Nanobody substitutions against an ABC transporter ATP-binding protein

The target is a bacterial amino acid ABC transporter ATP-binding protein: MSAISTDLVTVRGVRKRFGAREVLRDIDLNVSSGSITVILGTNGAGKTTLLRILGLLERADEGTVIYDGIVPSVSTVTYGASTASPAQDKRYLPLRRQMLLAFQHPAIFSGSVLSNVTYGLELRGISRADAEERSMAALRDAGIAERAHQHASSLSGGEAARLSVARALALQPPLLLLDEPSASLDPYGTKLLEDLLLHMRDDLGMTAVVVTQDIFEARRVADQVAFLHEGRIIEQAPRDTFFSHPRDDRTRRFVAGELLV

The starting nanobody, numbered sequentially along its chain, is: EVQLVESGGGLVQPGRSLTLSCAASGFTVDRRTVGWYRQAPGKQRELVAAINNNVYAYADSVKGRFTISRDNAKNSIYLQMNSLRPEDTALYYCALAEKYSNELDESNFDYWGQGTQVTVSS

Here is the predicted structure of the unmutated complex.
């Protein structure tokens, strides 16, 4: 078979403005299937906006995003002046259902911790019994199974982040999009998250995009790293090349810990 | 015992369509790596299409014409073959892997059907 190291997501020429502020300024990005791609950048660089566009929760103003392998056919979303928001467009619902976005502060619904994991599975047509079984297994793997029958409103920030991990483990989506997933975790929780992310890649073949400003997390988990600065991807490279032989002086300064102004 | 049974092959004219089915028993297709392989006369068996941990992959020669799908309720996988060409003539096998592998190599599939013949001829 020789079919295929395929970019699961390809971003070409994406621009996004909010009012007069141009948040993304001509983004190209490739996300290889079965890899962890880390997008590094400081706050305000456009990381969350880019992730929301990838997850079809936010429209771009220009550009193209190609999804290849997430649903049976290639899906191409081309943005222009007349493009409606993809978040409200039912044509993209089957594609969105194959992605999971987990933000730093996950949405927590009224009810048990268990029901907060089963919700996404039931929404996707999985029976209640199967959803509960998968969700309990995921909660055990995320280290919060003891909380399964408690009200989810009682979770600490660290426990809420573990809930996000449990949702990903239960669903096992072909594409996982994580926004600063370890920012509210202590070192033990960070290691658990990173180990689970590596397990999901290595043993389950999941593809992940992680946005973060934590250079050391990128060194530990990334296959590919992209540096997002002031709305632009300055460079994307395999992890070892990115850190050892950066091509752009801004990248070199950023990985050395220098402030960019 | 795990069994995979293909059906739906036959003789068809070029340009027509055919749907192959593979019914699995003894093991679930849900969240497994599943695939269709084919072996043309005088050639090595080759991957046609796969679902590898919910990610769809196709051989270049069939991309855009063939579609693999999975129906968990029927524990079955399918191959929709459109715009058939004489070079698609082959014995088609379905295959199932117990564990994910980063490579879709033939040796990583644990269970195989007996195959169904597709012949595309005028």
């Amino acid at each position: 078979m020789s079919a295929i190291s395929t970019d699961l997501v390809t971003v070409r020429g994406v621009r996004k403005r909010f009012g007069a502020r141009e948040v993304l300024r001509d983004i190209d990005l490739n996300v290889s299937s079965g890899s962890i791609t880390v997008i590094l950048g400081t706050n305000g660089a456009g990381k969350t906006t880019l992730l929301r566009i990838l997850g079809l929760l936010e429209r771009a103003d220009e550009g193209t995003v190609i999804y290849d392998g997430i649903v049976p056919s290639v899906s191409t979303v081309t943005y222009g002046a007349s493009t409606a928001s993809p978040a409200q467009d039912k044509r993209y619902l089957p594609l969105r259902r194959q992605m999971l976005l987990a933000f730093q502060h996950p949405a927590i619904f009224s009810g048990s911790v268990l029901s907060n994991v089963t919700y996404g599975l039931e929404l996707r047509g999985i029976s209640r019994a199967d959803a509960e079984e998968r969700s309990m297994a995921a909660l055990r793997d995320a280290g919060i199974a003891e909380r399964a029958h408690q009200h989810a409103s009682s979770l600490s920030g660290g426990e809420a982040a573990r809930l996000s991990v449990a949702r990903a483990l239960a669903l096992q989506p072909p594409l996982l999009l994580l926004d600063e997933p370890s920012a509210s975790l202590d070192p033990y929780g960070t290691k658990l998250l990173e180990d689970l992310l590596l397990h999901m890649r290595d043993d389950l073949g999941m593809t992940a995009v992680v946005v973060t400003q934590d250079i050391f997390e990128a060194r530990r988990v990334a296959d590919q790293v992209a540096f997002l600065h002031e709305g632009r991807i300055i460079e994307q490279a395999p992890r070892d090349t990115f850190f050892s032989h950066p091509r752009d002086d801004r990248t070199r300064r950023f990985v050395a810990g220098e402030l960019l102004v | 015992e795990v069994q995979l049974v293909e059906s739906g092959g036959g003789l068809v004219q070029p340009g027509r369509s055919l749907t192959l089915s593979c019914a699995a028993s003894g093991f679930t297709v849900d969240r497994r790596t599943v695939g269709w392989y084919r072996q043309a006369p005088g050639k090595q068996r080759e991957l046609v299409a796969a679902i590898n941990n919910n990610v769809y992959a196709y051989a270049d020669s069939v991309k855009g014409r063939f579609t693999i799908s999975r129906d968990n309720a029927k524990n079955s996988i399918y191959l929709q073959m459109n715009s058939l060409r004489p070079e698609d003539t082959a014995l088609y096998y379905c295959a199932l892997a117990e564990k994910y592998s980063n490579e879709l190599d033939e040796s990583n599939f644990d269970y195989w059907g007996q195959g169904t013949q597709v012949t595309v001829s005028s």

Every structure here, like every gain, loss or tie, is a computational estimate rather than a measurement.

What does Y56M do in the nanobody's CDR2, when the start has no reliable pose to show what Y56 touches? The variant ranks lower, so the start remains the current lead. There is still no reliable pose, and contacts cannot explain the drop.

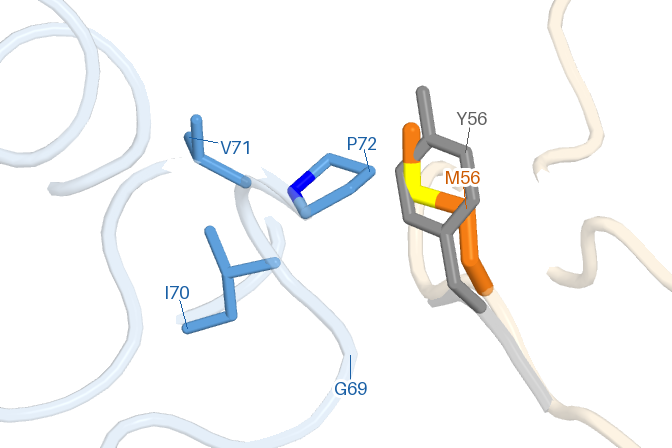
Y56M is shown near target G69 to P72, with the old side chain gray, the new one orange and target residues blue. Throughout, dashed lines are the polar contacts of just the one model drawn; the text counts only contacts that most of the models share.

How does A57N fare at the next CDR2 position, where the alanine's contacts are equally unknown? It comes out ahead in the prediction and becomes the current lead. The nanobody now has a defined pose, but N57 only grazes target I4, so the benefit may lie in the loop's shape.

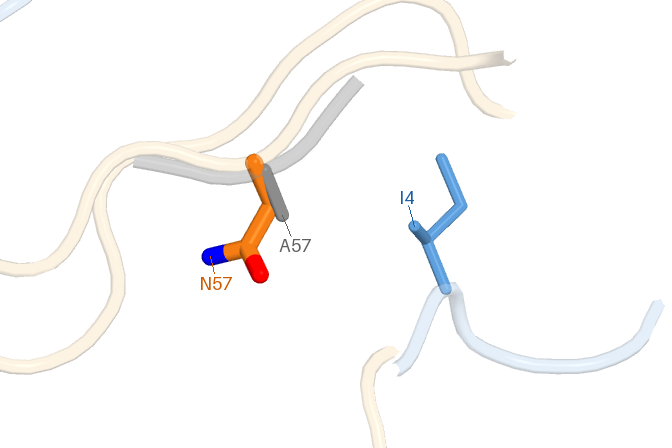
A57N is shown beside target I4.

In CDR2, N54 hydrogen-bonds to the backbone of target Q172 and rests on P174, while nanobody Y58 hydrogen-bonds to the backbone of target P72. In CDR3, Y100 lies against target D203, L204 and G205. What follows from combining N54L, Y58F and Y100H? Predicted binding is far weaker, and the pose becomes uncertain. Leucine and phenylalanine lack the groups that made those bonds, and histidine is smaller than tyrosine, but no single substitution can be blamed.

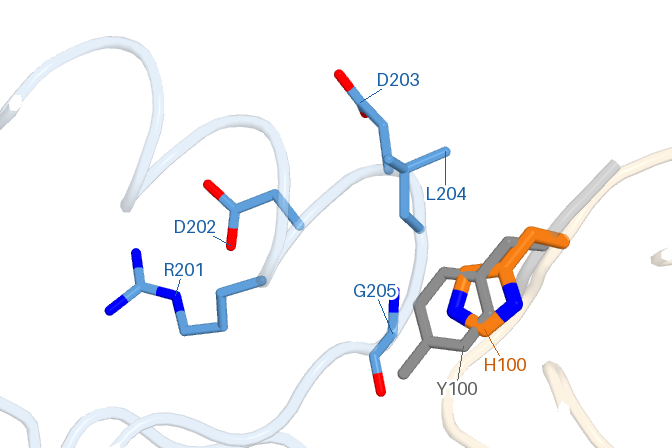
Y100H is shown with target R201 to G205.

Nanobody Y56 lies along target G69, I70, V71 and P72, sharing a backbone-to-backbone hydrogen bond with G69. What is the effect of Y56N? The design ranks far lower and has no dependable pose. Asparagine is probably too small and polar to cover this target loop as the ring does.

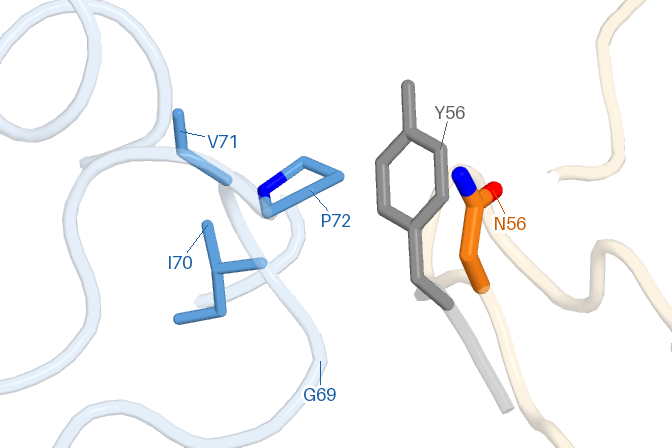
Y56N is shown against target G69 to P72.

What about Y58D alone, replacing the tyrosine that bonds to the backbone of target P72? It falls far behind in the prediction, with no settled placement. Aspartate is much shorter and, when charged, cannot donate a hydrogen bond, so it likely offers this proline's surroundings little.

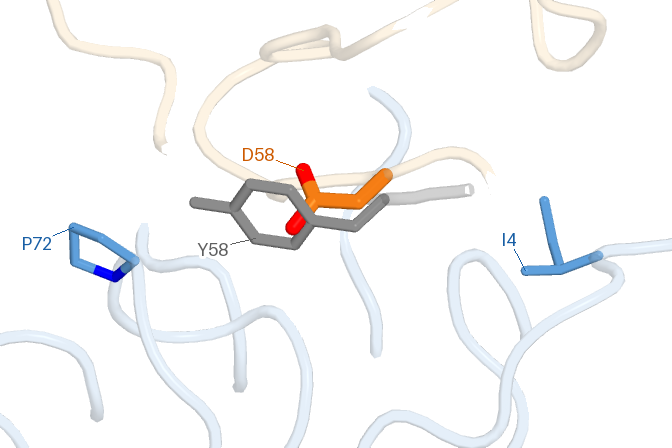
Y58D appears with target I4 and P72.

L104 in CDR3 has no consistent contact with the target. How does L104I compare? It ranks lower. Isoleucine makes no lasting contact either, so the interface does not account for the result.

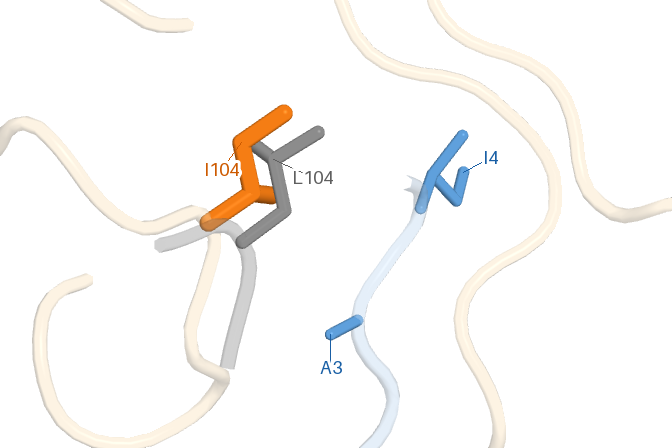
L104I appears near target A3 and I4.

What happens when Y56L replaces the ring lying along target G69 to P72? Predicted binding is much weaker, and the pose is no longer reliable. With methionine, asparagine and leucine all trailing tyrosine, this site seems to need a broad aromatic face rather than hydrophobicity alone.

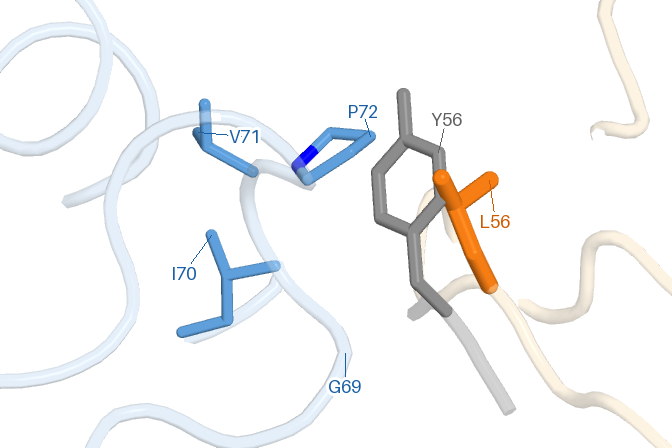
Y56L is drawn with target G69 to P72.

Where does N102P rank, given that this CDR3 asparagine has no regular target partner? It comes out about level, and the current lead stays. Proline finds no partner either, and the loop appears to tolerate its restricted backbone.

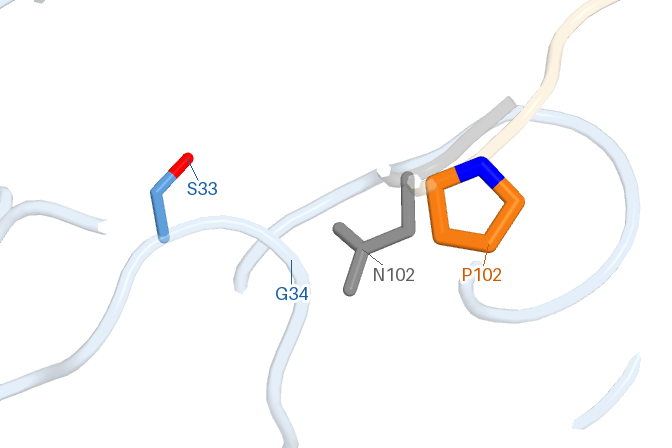
N102P is drawn near target S33 and G34.

Nanobody A59 in CDR2 brushes target I4, nanobody Y100 covers target D203 to G205, and D105 in CDR3 just reaches target M1. What do A59T, Y100I and D105T do together? The variant ranks far lower and cannot be placed with confidence. Losing the tyrosine's packing is a plausible cause, though this round does not isolate it.

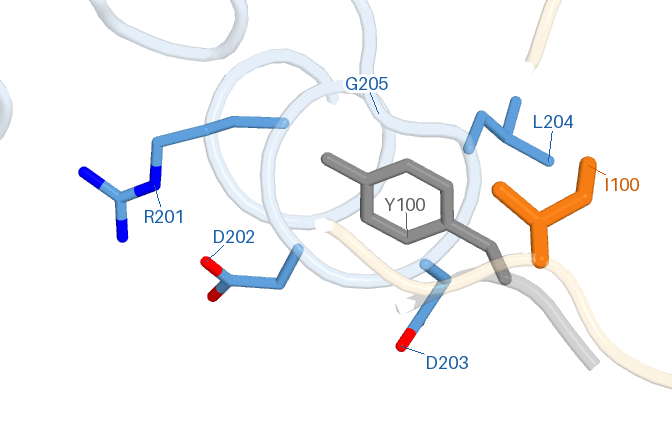
Y100I is shown with target R201 to G205.

How does L104V fare in place of the leucine that lacks a stable target contact? It comes out behind in the prediction, and its pose is uncertain. Contacts again give no explanation, though valine and isoleucine both branch close to the backbone, which may not suit this loop.

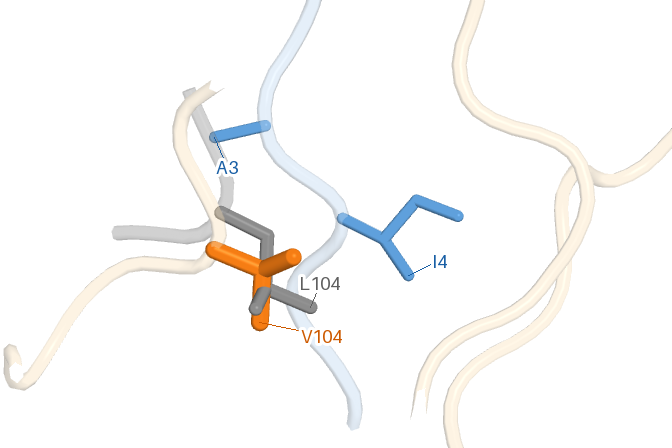
L104V is shown near target A3 and I4.

N53 in CDR2 rests against target L204 and hydrogen-bonds to its backbone. What does N53P bring? Predicted binding is far stronger, and this becomes the current lead. P53 only skims target L204 and G205, while nanobody Y100 gains packing against target D202. Proline may hold CDR2 in a favorable shape that is worth more than the lost bond.

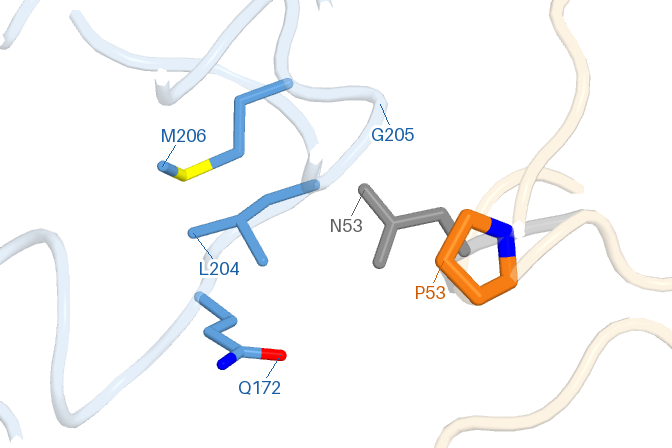
N53P appears with target Q172, L204, G205 and M206.

With nanobody N57 lightly touching target I4, what difference does N57H make? The ranking is about the same, so N57 stays. Both H57 and nanobody L104 now pack against target I4, which suggests that extra contact there is worth little.

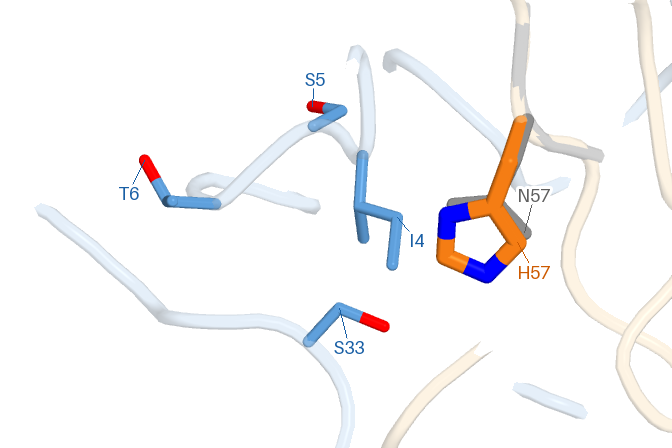
N57H appears with target I4, S5, T6 and S33.

R31 in CDR1 sits against the similarly charged target R134, nanobody Y58 bonds to the backbone of target P72, and nanobody N102 has no steady partner. What comes of R31G, Y58W and N102R together? The design ranks higher, and all three pass into the current lead. G31 makes no lasting contact, W58 lies against target P72 and S73, and nanobody R102 hydrogen-bonds to the backbone of target S33 while packing against G34 and S35. Less charge repulsion, a larger ring and a longer reach could each help, but their shares cannot be separated.

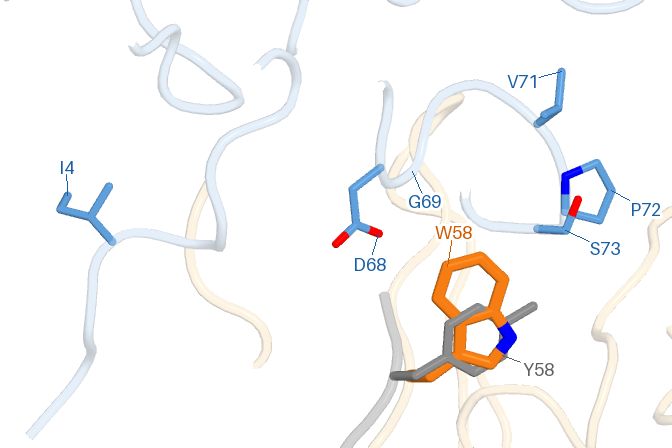
Y58W is drawn among target I4, D68, G69 and V71 to S73.

Nanobody Y100 now rests on target D202, D203 and G205. How does Y100Q compare? It lands far behind in the prediction, without a trustworthy pose. This substitution isolates position 100 and suggests that the end of the target helix favors tyrosine's large ring, consistent with the combinations containing histidine or isoleucine.

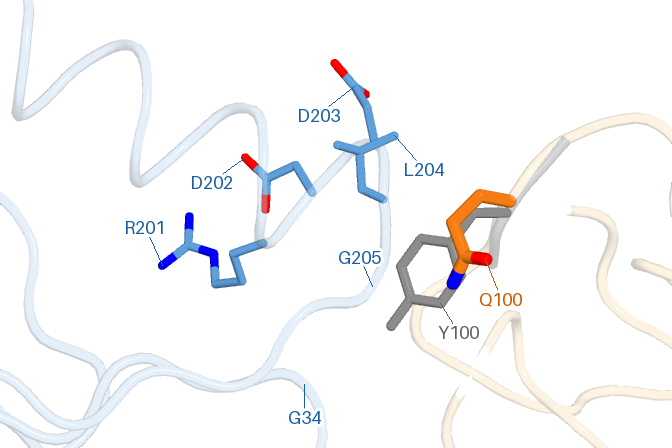
Y100Q is drawn with target G34 and R201 to G205.

In the current lead, P53 packs against target L204. What is the result of P53G? Predicted binding is much weaker. Glycine only brushes target P174, L204 and G205, and nanobody R102 loses its bond to target S33 and its packing on G34. A more flexible CDR2 may let the wider interface shift, which fits proline's advantage over asparagine too.

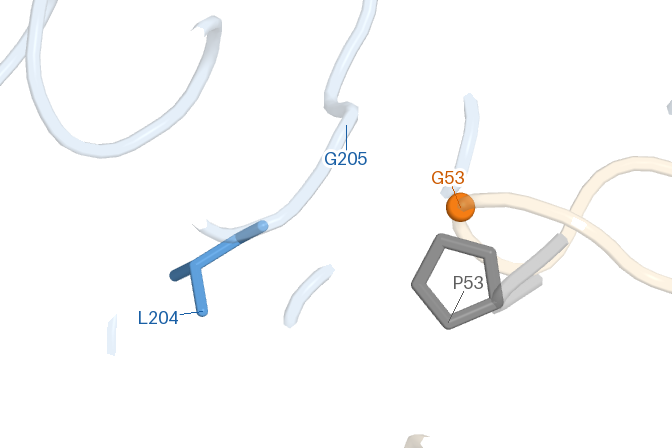
P53G is shown beside target L204 and G205.

T33 in CDR1 and N52 in CDR2 make no persistent target contact, while W58 leans on target P72 and S73. Where do T33N, N52Q and W58Y leave the design? It ranks far lower. N33 has no steady partner, Q52 grazes target G205, Y58 bonds to the backbone of target P72, and nanobody R102 adds a bond to the backbone of target G34. Reduced ring packing or altered loop shapes may outweigh these hydrogen bonds.

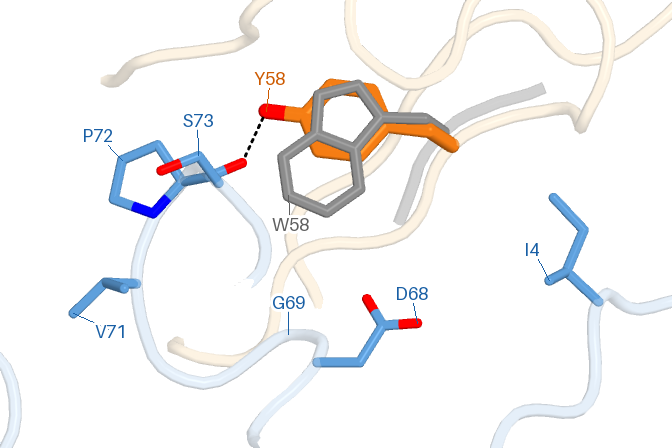
W58Y is shown among target I4, D68, G69 and V71 to S73.

What if N52Q and W58Y come instead with E103D, at a CDR3 glutamate that skims target S2 and A3? The variant comes out behind the current lead in the prediction. Q52 has no regular contact, Y58 just reaches target P72, D103 grazes target A3, and nanobody R102 again bonds to the backbone of target G34. The smaller loss hints that T33N is costly or that E103D compensates, but neither round separates N52Q from W58Y.

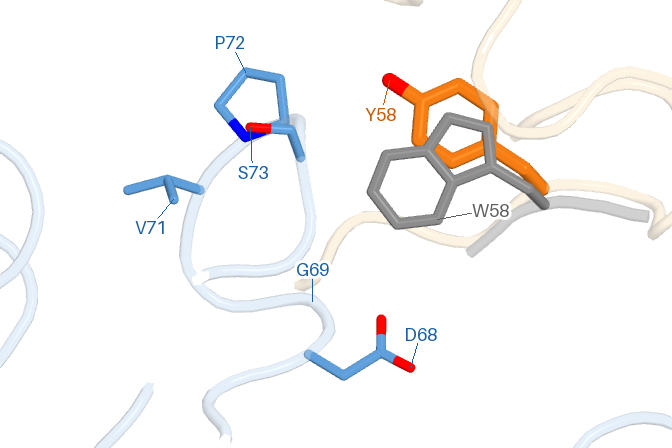
W58Y is shown with target D68, G69 and V71 to S73.

The best design overall carries R31G, N53P, A57N, Y58W and N102R, has a confidently predicted interface and ranks far higher than the start: EVQLVESGGGLVQPGRSLTLSCAASGFTVDGRTVGWYRQAPGKQRELVAAINPNVYNWADSVKGRFTISRDNAKNSIYLQMNSLRPEDTALYYCALAEKYSRELDESNFDYWGQGTQVTVSS

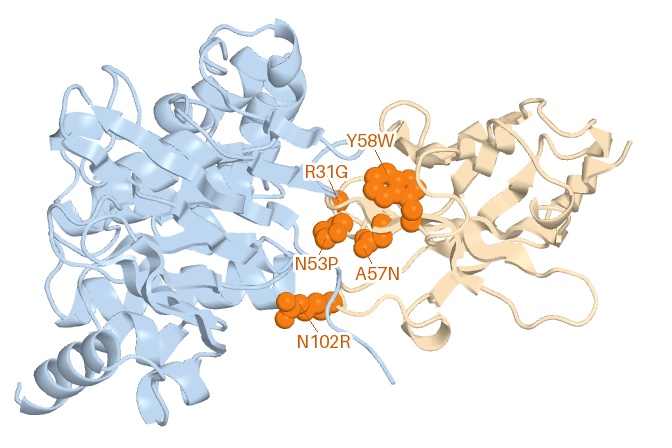
The whole final complex is shown with the target pale blue, the nanobody pale orange and side chains that differ from the start as orange spheres.

Against this target, the predictions favor aromatic side chains and a stiffened CDR2. The clearest preferences in the nanobody are tyrosine at 56 along target G69 to P72, tyrosine at 100 against target D202, D203 and G205, and proline at 53 beside target L204. Nanobody position 57 does about equally well with asparagine or histidine. Tryptophan at 58, arginine at 102 and glycine at 31 are favored as a group.

The modelled interface also includes nanobody N54 bonding to the backbone of target Q172, nanobody V55 against target L8, G69 and P174, and salt bridges from nanobody D30 and K63 to target R134 and D68, respectively, though none of these is tested alone. The predictions argue against nonaromatic residues at nanobody positions 56 and 100, aspartate at 58, glycine at 53, and isoleucine or valine at 104. They also caution against judging a substitution by its added contacts alone.